# Tuning a minibinder against a STY0301 family protein

A methionine on a target loop stood out at this site, with side chains from a strand, a helix and a loop of the starting binder gathered around it. The target was a STY0301 family protein from the Telluria group, possibly just one domain of it, and the binder had 75 residues. Every structure and binding outcome here came from a predictive model, and none was measured.

Target sequence: MKAALLAIILASGAVQAEVIDCPAKNSGARLIGAGMFEGDGKQYELMGEPKMVRGGHDVRFGFSGGEVRWIACWYEPTTARWYRVSASARHCILKQRTVESRQVTASVQCK

Starting binder: MYYELLIENLKSKDRYIFIGPNAARLRQVVENHVERGKLSPDALEAFDEADLDIDEESVVERSMGDYRLTLRRIA

In silico complex, binder last:
Amino acid sequence: MKAALLAIILASGAVQAEVIDCPAKNSGARLIGAGMFEGDGKQYELMGEPKMVRGGHDVRFGFSGGEVRWIACWYEPTTARWYRVSASARHCILKQRTVESRQVTASVQCK
Amino acid sequence: MYYELLIENLKSKDRYIFIGPNAARLRQVVENHVERGKLSPDALEAFDEADLDIDEESVVERSMGDYRLTLRRIA
């Protein structure tokens, strides 16, 4: 006889994080970096606070809310892929690394 | 090939980093922040001085007022 285990997964009280990973390639072109933008027209790149780390940097962004926000993933030579950030996001960390020679990774975590 | 811009305010110790596919894109970033009062015009002047030499150099550092800008061209 199997006892039904009602597993109550207790949320730690933290808001669920949104993760956006830039694809390493876009139609064969390699990723060169990422940035955060604000505005429906994607016209304003945000200033964030960088922290230099081994192999790259982290950039922290804080928001007062209300604006449309995006991640741009930049690919050679000048192409961008755009990802919408949740309207509820108030804090994001953009992590960029160079792994092995010239391979760039970039991801954003927002909450 | 892409560009990296590091801006340091030597007084406040604030630092900012931007990545872009060309120097013109990064100039627009600096200019927009000057227009919004986040950077002084000195930052744009330092950028334009660095931009003069970036095609000949792979790393150029220029300072104006309280700002030190480092522009890198990465192949």

That methionine was the target's M47, contacted by binder Y16, F18, H33 and L39. Each trial mutated the incumbent, meaning the best binder so far, and was compared with it.

## Trial 1: I19L/R36S

Binder I19, on strand 2, rested against target H57, while R36, on helix 1, lay against target Y44. Together, I19L and R36S gave a large predicted loss. The model could not place the variant reliably. Serine may have been too short to reach the tyrosine, or leucine's different branching may have suited the strand poorly.

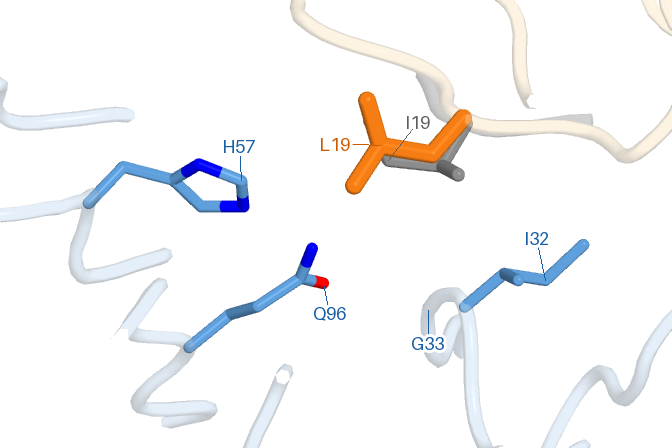
I19L near target H57 and Q96, with the old side chain gray, the new one orange and target residues blue, as in all close-ups. Each close-up shows one of several predicted models, with close polar atoms joined by dashes; a bond that most other predictions lack is treated as absent in the text.

## Trial 2: I17D/N22G

Strand 2 residue I17 contacted target P50 and H57, and loop residue N22 grazed target T78. I17D/N22G was far inferior by the score, with no dependable binding geometry. Burying a carboxylate against a largely nonpolar patch would be costly, though the glycine may also have loosened the loop.

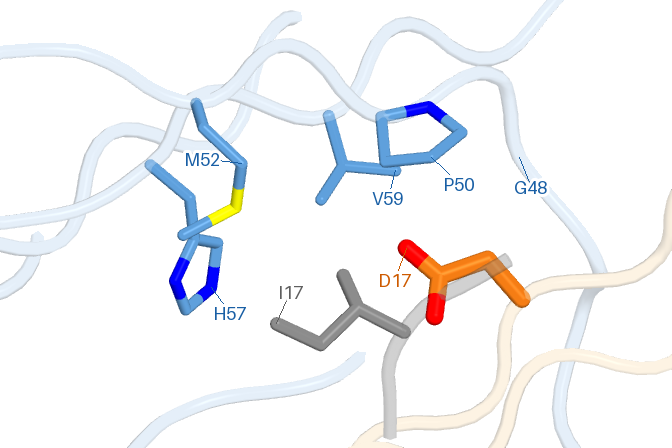
I17D beside target P50, M52 and H57.

## Trial 3: I17K/I19L/K38A

I17K and I19L altered the strand residues touching target H57, and K38A shortened a loop residue that brushed target M47. The variant came out far behind in the prediction. Its placement was uncertain. Lysine's charge plausibly suited the patch no better than aspartate's, but I19L was again a possible contributor.

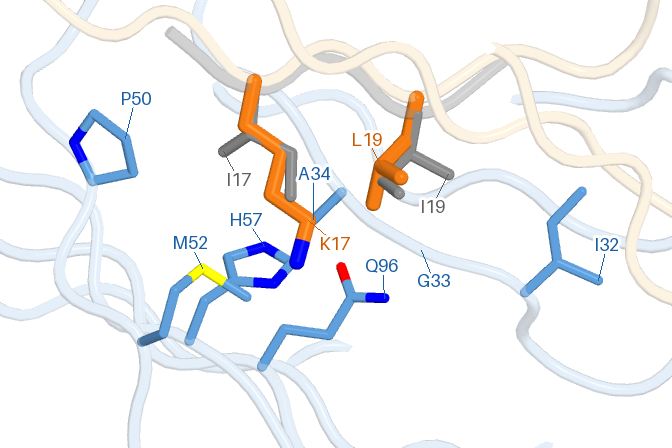
I17K and I19L with target P50, M52, H57 and Q96.

## Trial 4: N32Q/A75P

On helix 1, N32 only skimmed target Q43 and Y44, while the terminal A75 made a backbone hydrogen bond to target R102. N32Q/A75P was computed to be favorable and became the incumbent. Q32 hydrogen-bonded to the backbone of target Q43, whereas P75 merely grazed target R30 and R102. Glutamine's extra methylene probably brought its amide within reach, although the mutations were not separated.

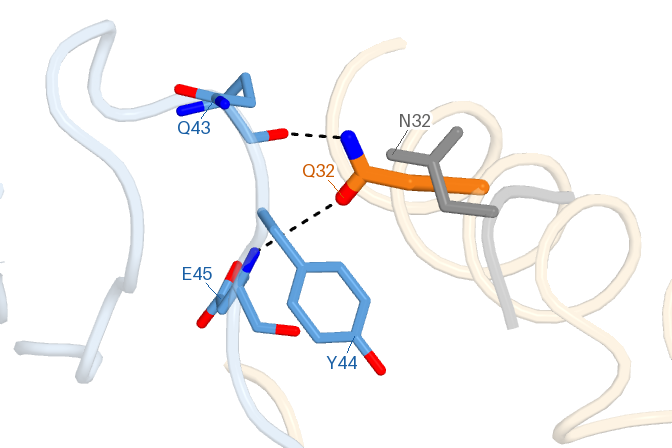
N32Q alongside target Q43, Y44 and E45.

## Trial 5: I19T/N22Q/M64K

I19T replaced the isoleucine against target H57, N22Q lengthened the residue near target T78, and M64K changed a strand 3 position without steady target contact. The result was a predicted gain, and all three were carried forward.

T19 sat against target G33 and hydrogen-bonded to target Q96, Q22 settled onto target T78, and K64 stayed clear. Binder P75 gained a backbone hydrogen bond to target R30, while binder R25 left target W74. Threonine may have helped by keeping isoleucine's strand-friendly beta branching, which leucine lacks, and adding a hydroxyl.

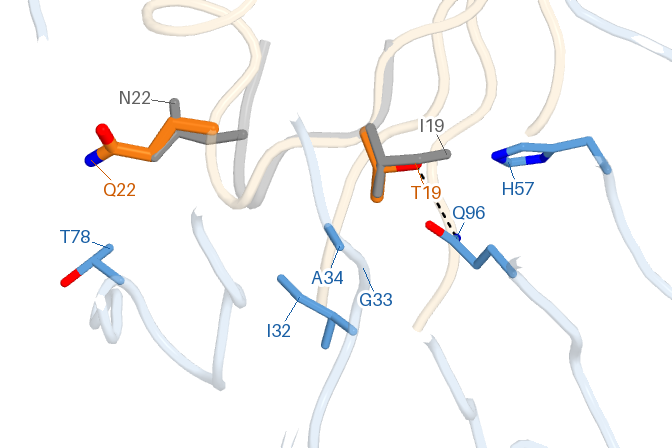
I19T and N22Q with target G33, H57, T78 and Q96.

## Trial 6: R15K/F18S

On strand 2, R15 leaned on target P50, and F18 covered target E45 and M47. R15K/F18S was computed to be strongly unfavorable. K15 still met P50, and S18 hydrogen-bonded to E45 but left M47. Binder T19 lost its bond to target Q96, and binder R25 lost target F37 and its salt bridge to E45. A small hydroxyl group was probably poor compensation for an aromatic ring over the methionine.

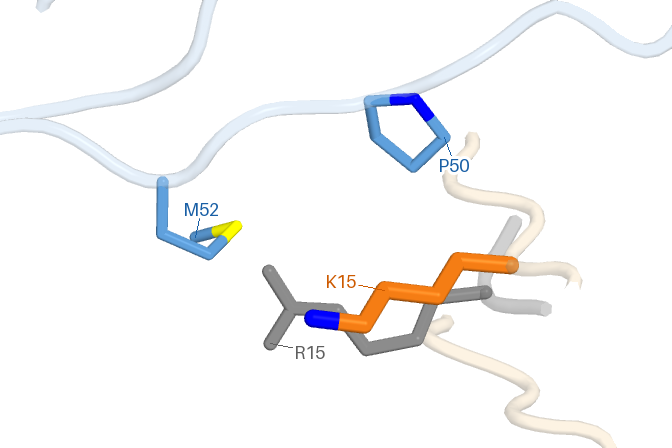
R15K next to target P50 and M52.

## Trial 7: R15E/P21L/H33W

R15E reversed the charge beside target P50, and P21L replaced a loop proline touching target W74 and T78. H33W enlarged a helix residue that bonded to the target's E45 backbone and contacted M47. A large predicted loss followed, without a trustworthy complex. Tryptophan may have crowded the site, or the loop may have needed proline's rigidity.

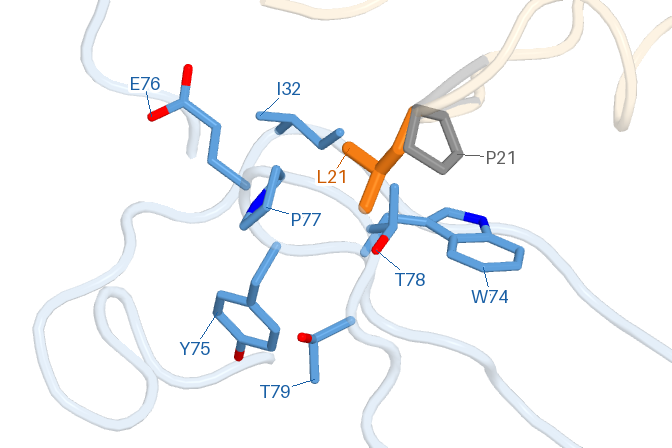
P21L near target W74, P77 and T78.

## Trial 8: Y2N/R36H

Y2, on strand 1, lay against target I32, and R36 against target Y44. With Y2N and R36H, the binder fell far behind in the prediction and had no well-defined position. Both substitutions shortened a contacting side chain, so lost surface coverage was a reasonable guess.

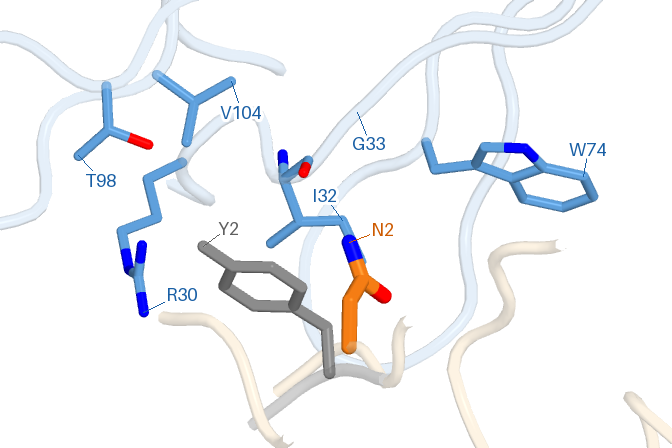
Y2N with target R30, I32 and W74.

## Trial 9: I17A/G20Y

In the incumbent, I17 touched target P50, M52 and H57, while G20, on the same strand, was only just in contact with target I32. By the score, I17A/G20Y was greatly inferior. No convincing complex emerged. Alanine would have left the nonpolar patch underfilled, and a rigid ring at position 20 may not have fitted.

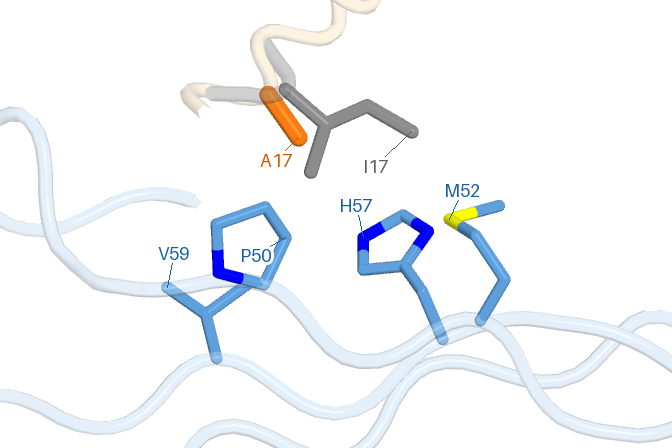
I17A facing target P50, M52, H57 and V59.

## Trial 10: R15M/I17M

R15M and I17M put methionines in place of the arginine on target P50 and the isoleucine on target P50, M52 and H57. The predicted loss was large. Yet both methionines kept those partners, and binder Q32 gained contact with target Y44, though binder T19 lost its bond to target Q96. The contacts did not readily explain so large a drop.

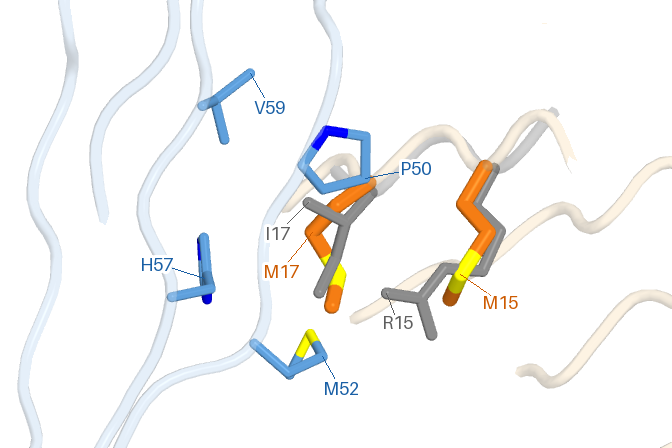
R15M and I17M with target P50, M52 and H57.

## Trial 11: G20K/H33Q

G20K added a side chain where glycine had grazed target I32, and H33Q replaced the histidine at the target's E45 backbone and M47. This pair came out ahead in the prediction and became the incumbent.

K20 formed a salt bridge with target E45 and lay against target W74, while Q33 preserved the histidine's contacts. Binder Q32 added target Y44 and the E45 backbone. Binder P21 moved from target W74 and T78 to P77, and Q22 eased off T78. Lysine plausibly helped by pairing its charged tip with the glutamate while its flexible chain covered the tryptophan, but it was not tested alone.

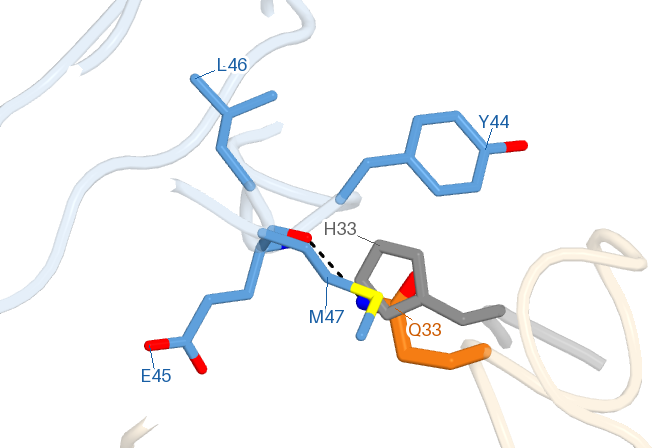
H33Q beside target Y44, E45 and M47.

## Trial 12: S63E/R72T

Neither S63, on strand 3, nor R72, on strand 4, touched the target steadily. S63E/R72T left the score about level and was not kept. The new residues also stayed clear. Binder R36 lost a salt bridge with target E38, suggesting that this pairing was dispensable.

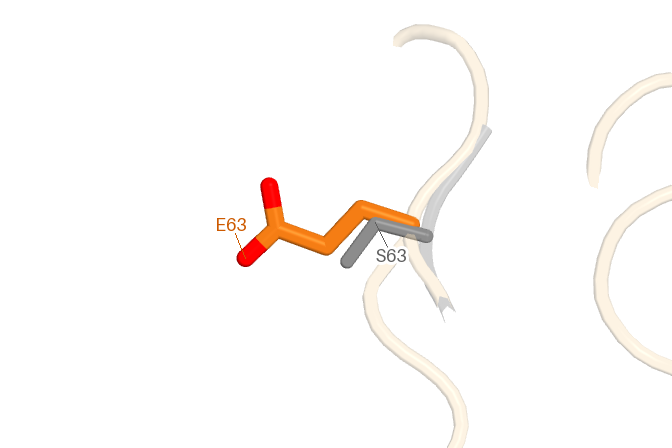
S63E, with no target residue close enough to draw.

## Trial 13: S40A/R72T/I74K

S40A in a loop, along with R72T and I74K on strand 4, changed positions lacking steady target contact. The combination was superior by the score and became the incumbent. None of the new side chains engaged the target, so contacts did not explain the gain; an effect on the binder's own fold was possible.

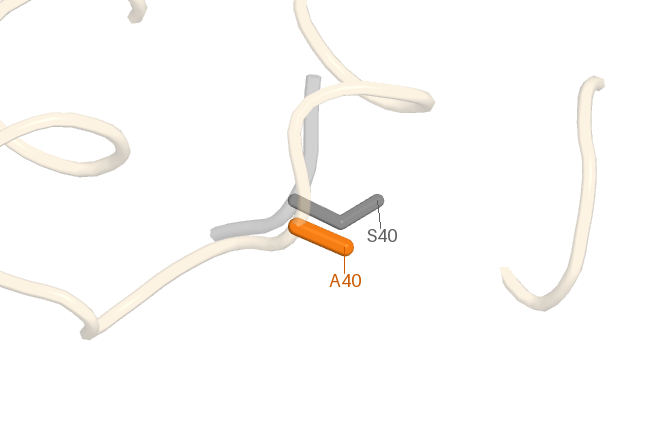
S40A, with no target residue near enough to show.

## Trial 14: E4G/I17Q/F18L

E4G removed a strand 1 side chain that brushed target H57. I17Q changed the residue on target P50, M52 and H57, and F18L the ring on target E45 and M47. The set was computed to be highly unfavorable, and its docking was unresolved. Glycine could have weakened the sheet, while the other mutations likely eroded nonpolar packing.

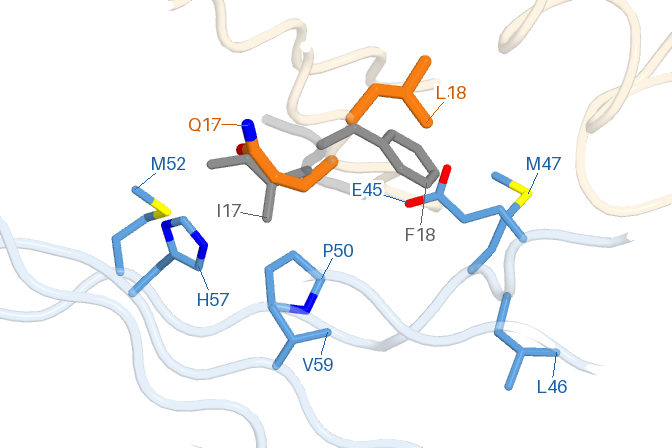
I17Q and F18L with target E45, M47, P50 and H57.

## Trial 15: Y16S/K20E/R36M

Y16, on strand 2, contacted target M47; K20 met target E45 and W74; and R36 met target E38 and Y44. Y16S/K20E/R36M finished far behind in the prediction, with no reliable arrangement. Glutamate at position 20 would be expected to repel E45, and serine would cover less of M47.

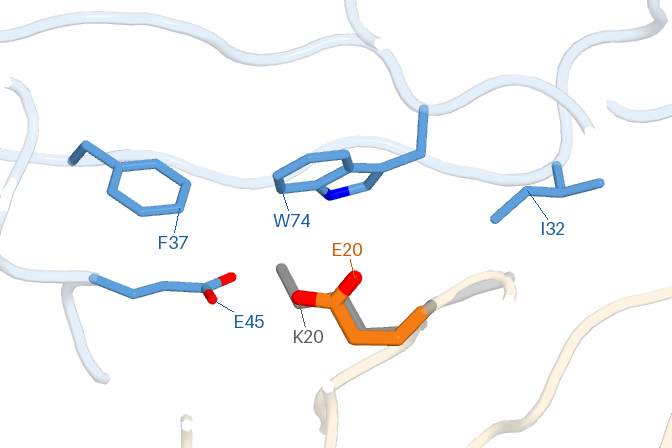
K20E near target F37, E45 and W74.

## Trial 16: I17M/Q22T/R25D

I17M revisited the contact with target P50, M52 and H57. Q22T and R25D changed loop and helix residues that lightly touched target T78 and, respectively, P77 and W74. The prediction was essentially unchanged, so the incumbent stayed.

M17 kept the same partners, T22 grazed P77, and D25 made no steady contact. Binder T19 traded its bond to target Q96 for a backbone bond to W74, P21 gained target I32 and W74, and Y2 lost target R30. Methionine was thus tolerable here, which cast suspicion on R15M in trial 10, although the backgrounds differed.

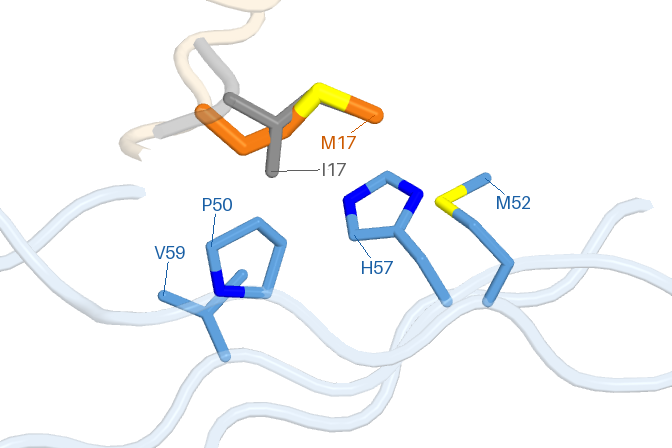
I17M against target P50, M52, H57 and V59.

## Trial 17: I17V/F18I/Q22L

I17V trimmed the side chain on target P50, M52 and H57, F18I replaced the ring on target E45 and M47, and Q22L altered the residue skimming target P77 and T78. The outcome was a large predicted loss. V17 no longer reached M52, I18 kept only M47, and L22 lay on T78. Binder K38 and L39 both lost M47. Hydrophobicity apparently was not enough without sufficient size.

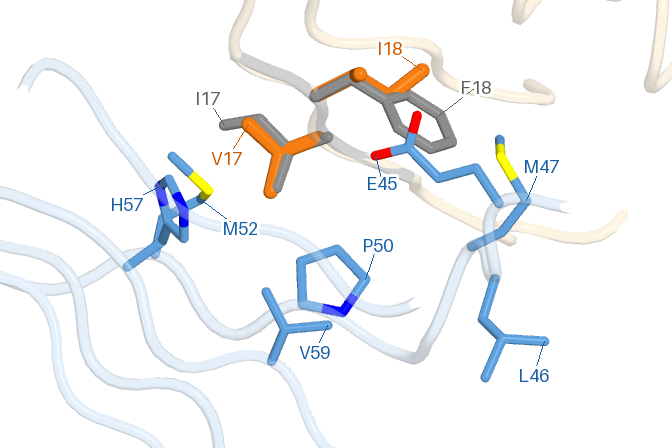
I17V and F18I with target E45, M47, P50 and M52.

## Trial 18: E31K/S63E

E31, on helix 1, and S63, on strand 3, had no steady target partners. E31K/S63E scored about even with the incumbent and was not adopted. Both replacements remained off the interface, where charge changes presumably mattered little.

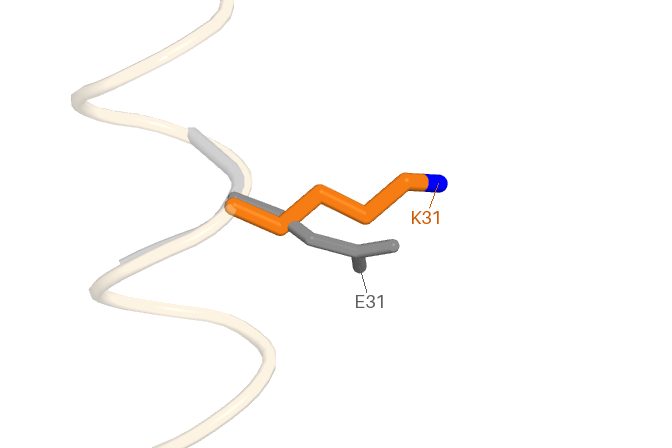
E31K, with no target residue within drawing range.

## Trial 19: I17Q/Q22S/V29K

I17Q changed the residue on target P50, M52 and H57, Q22S the one grazing target P77 and T78, and V29K a helix residue just touching target E45. The variant was far inferior by the score and could not be placed with confidence. As in trial 14, a polar amide on the nonpolar patch was a likely but unisolated cause.

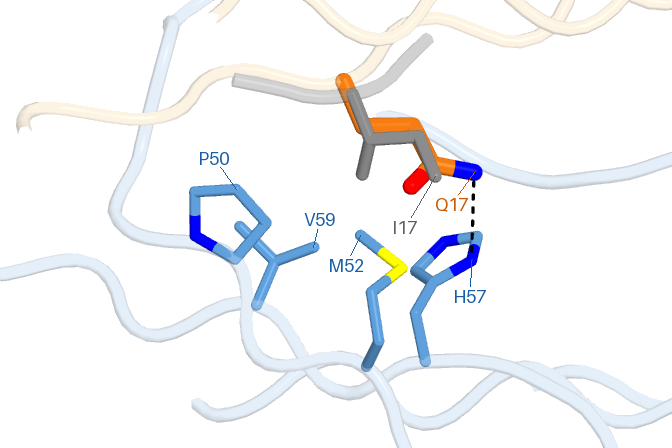
I17Q facing target P50, M52 and H57.

## What the target wanted

The best design came from trial 13. It was far superior to the start by the score, with a confidently predicted interface, and carried I19T/G20K/N22Q/N32Q/H33Q/S40A/M64K/R72T/I74K/A75P.

Final binder: MYYELLIENLKSKDRYIFTKPQAARLRQVVEQQVERGKLAPDALEAFDEADLDIDEESVVERSKGDYRLTLTRKP

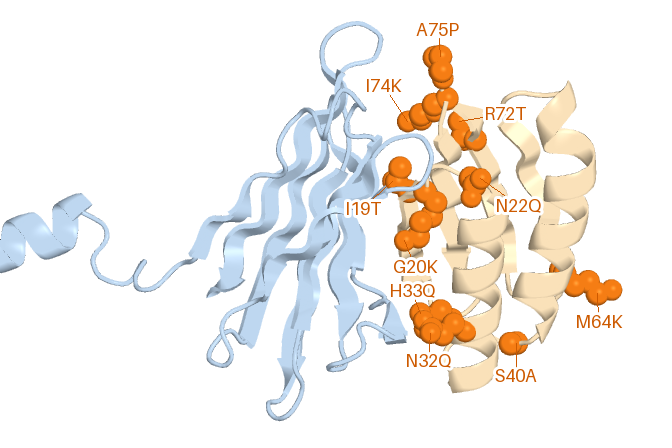
The final complex, with the target pale blue, the binder pale orange and side chains differing from the start as orange spheres.

Since mutations always came in groups, the preferences at single positions remained inferences. The predictions favored a substantial nonpolar side chain at binder position 17, isoleucine or possibly methionine, on target P50, M52 and H57. They also favored aromatic Y16 and F18 around target M47.

Around that core, they favored binder T19 near target G33 and Q96, K20 at target E45 and W74, and glutamines at 32 and 33 bonding to the target backbone at Q43 and E45. Binder Y2, R15, P21 and R36 were best left alone, since every variant replacing one fell far behind.

The changes to avoid, by these predictions, were small, polar or charged residues at binder position 17, loss of the rings at 16 and 18, leucine at 19, an acid at 20, and bulky aromatics at 20 or 33.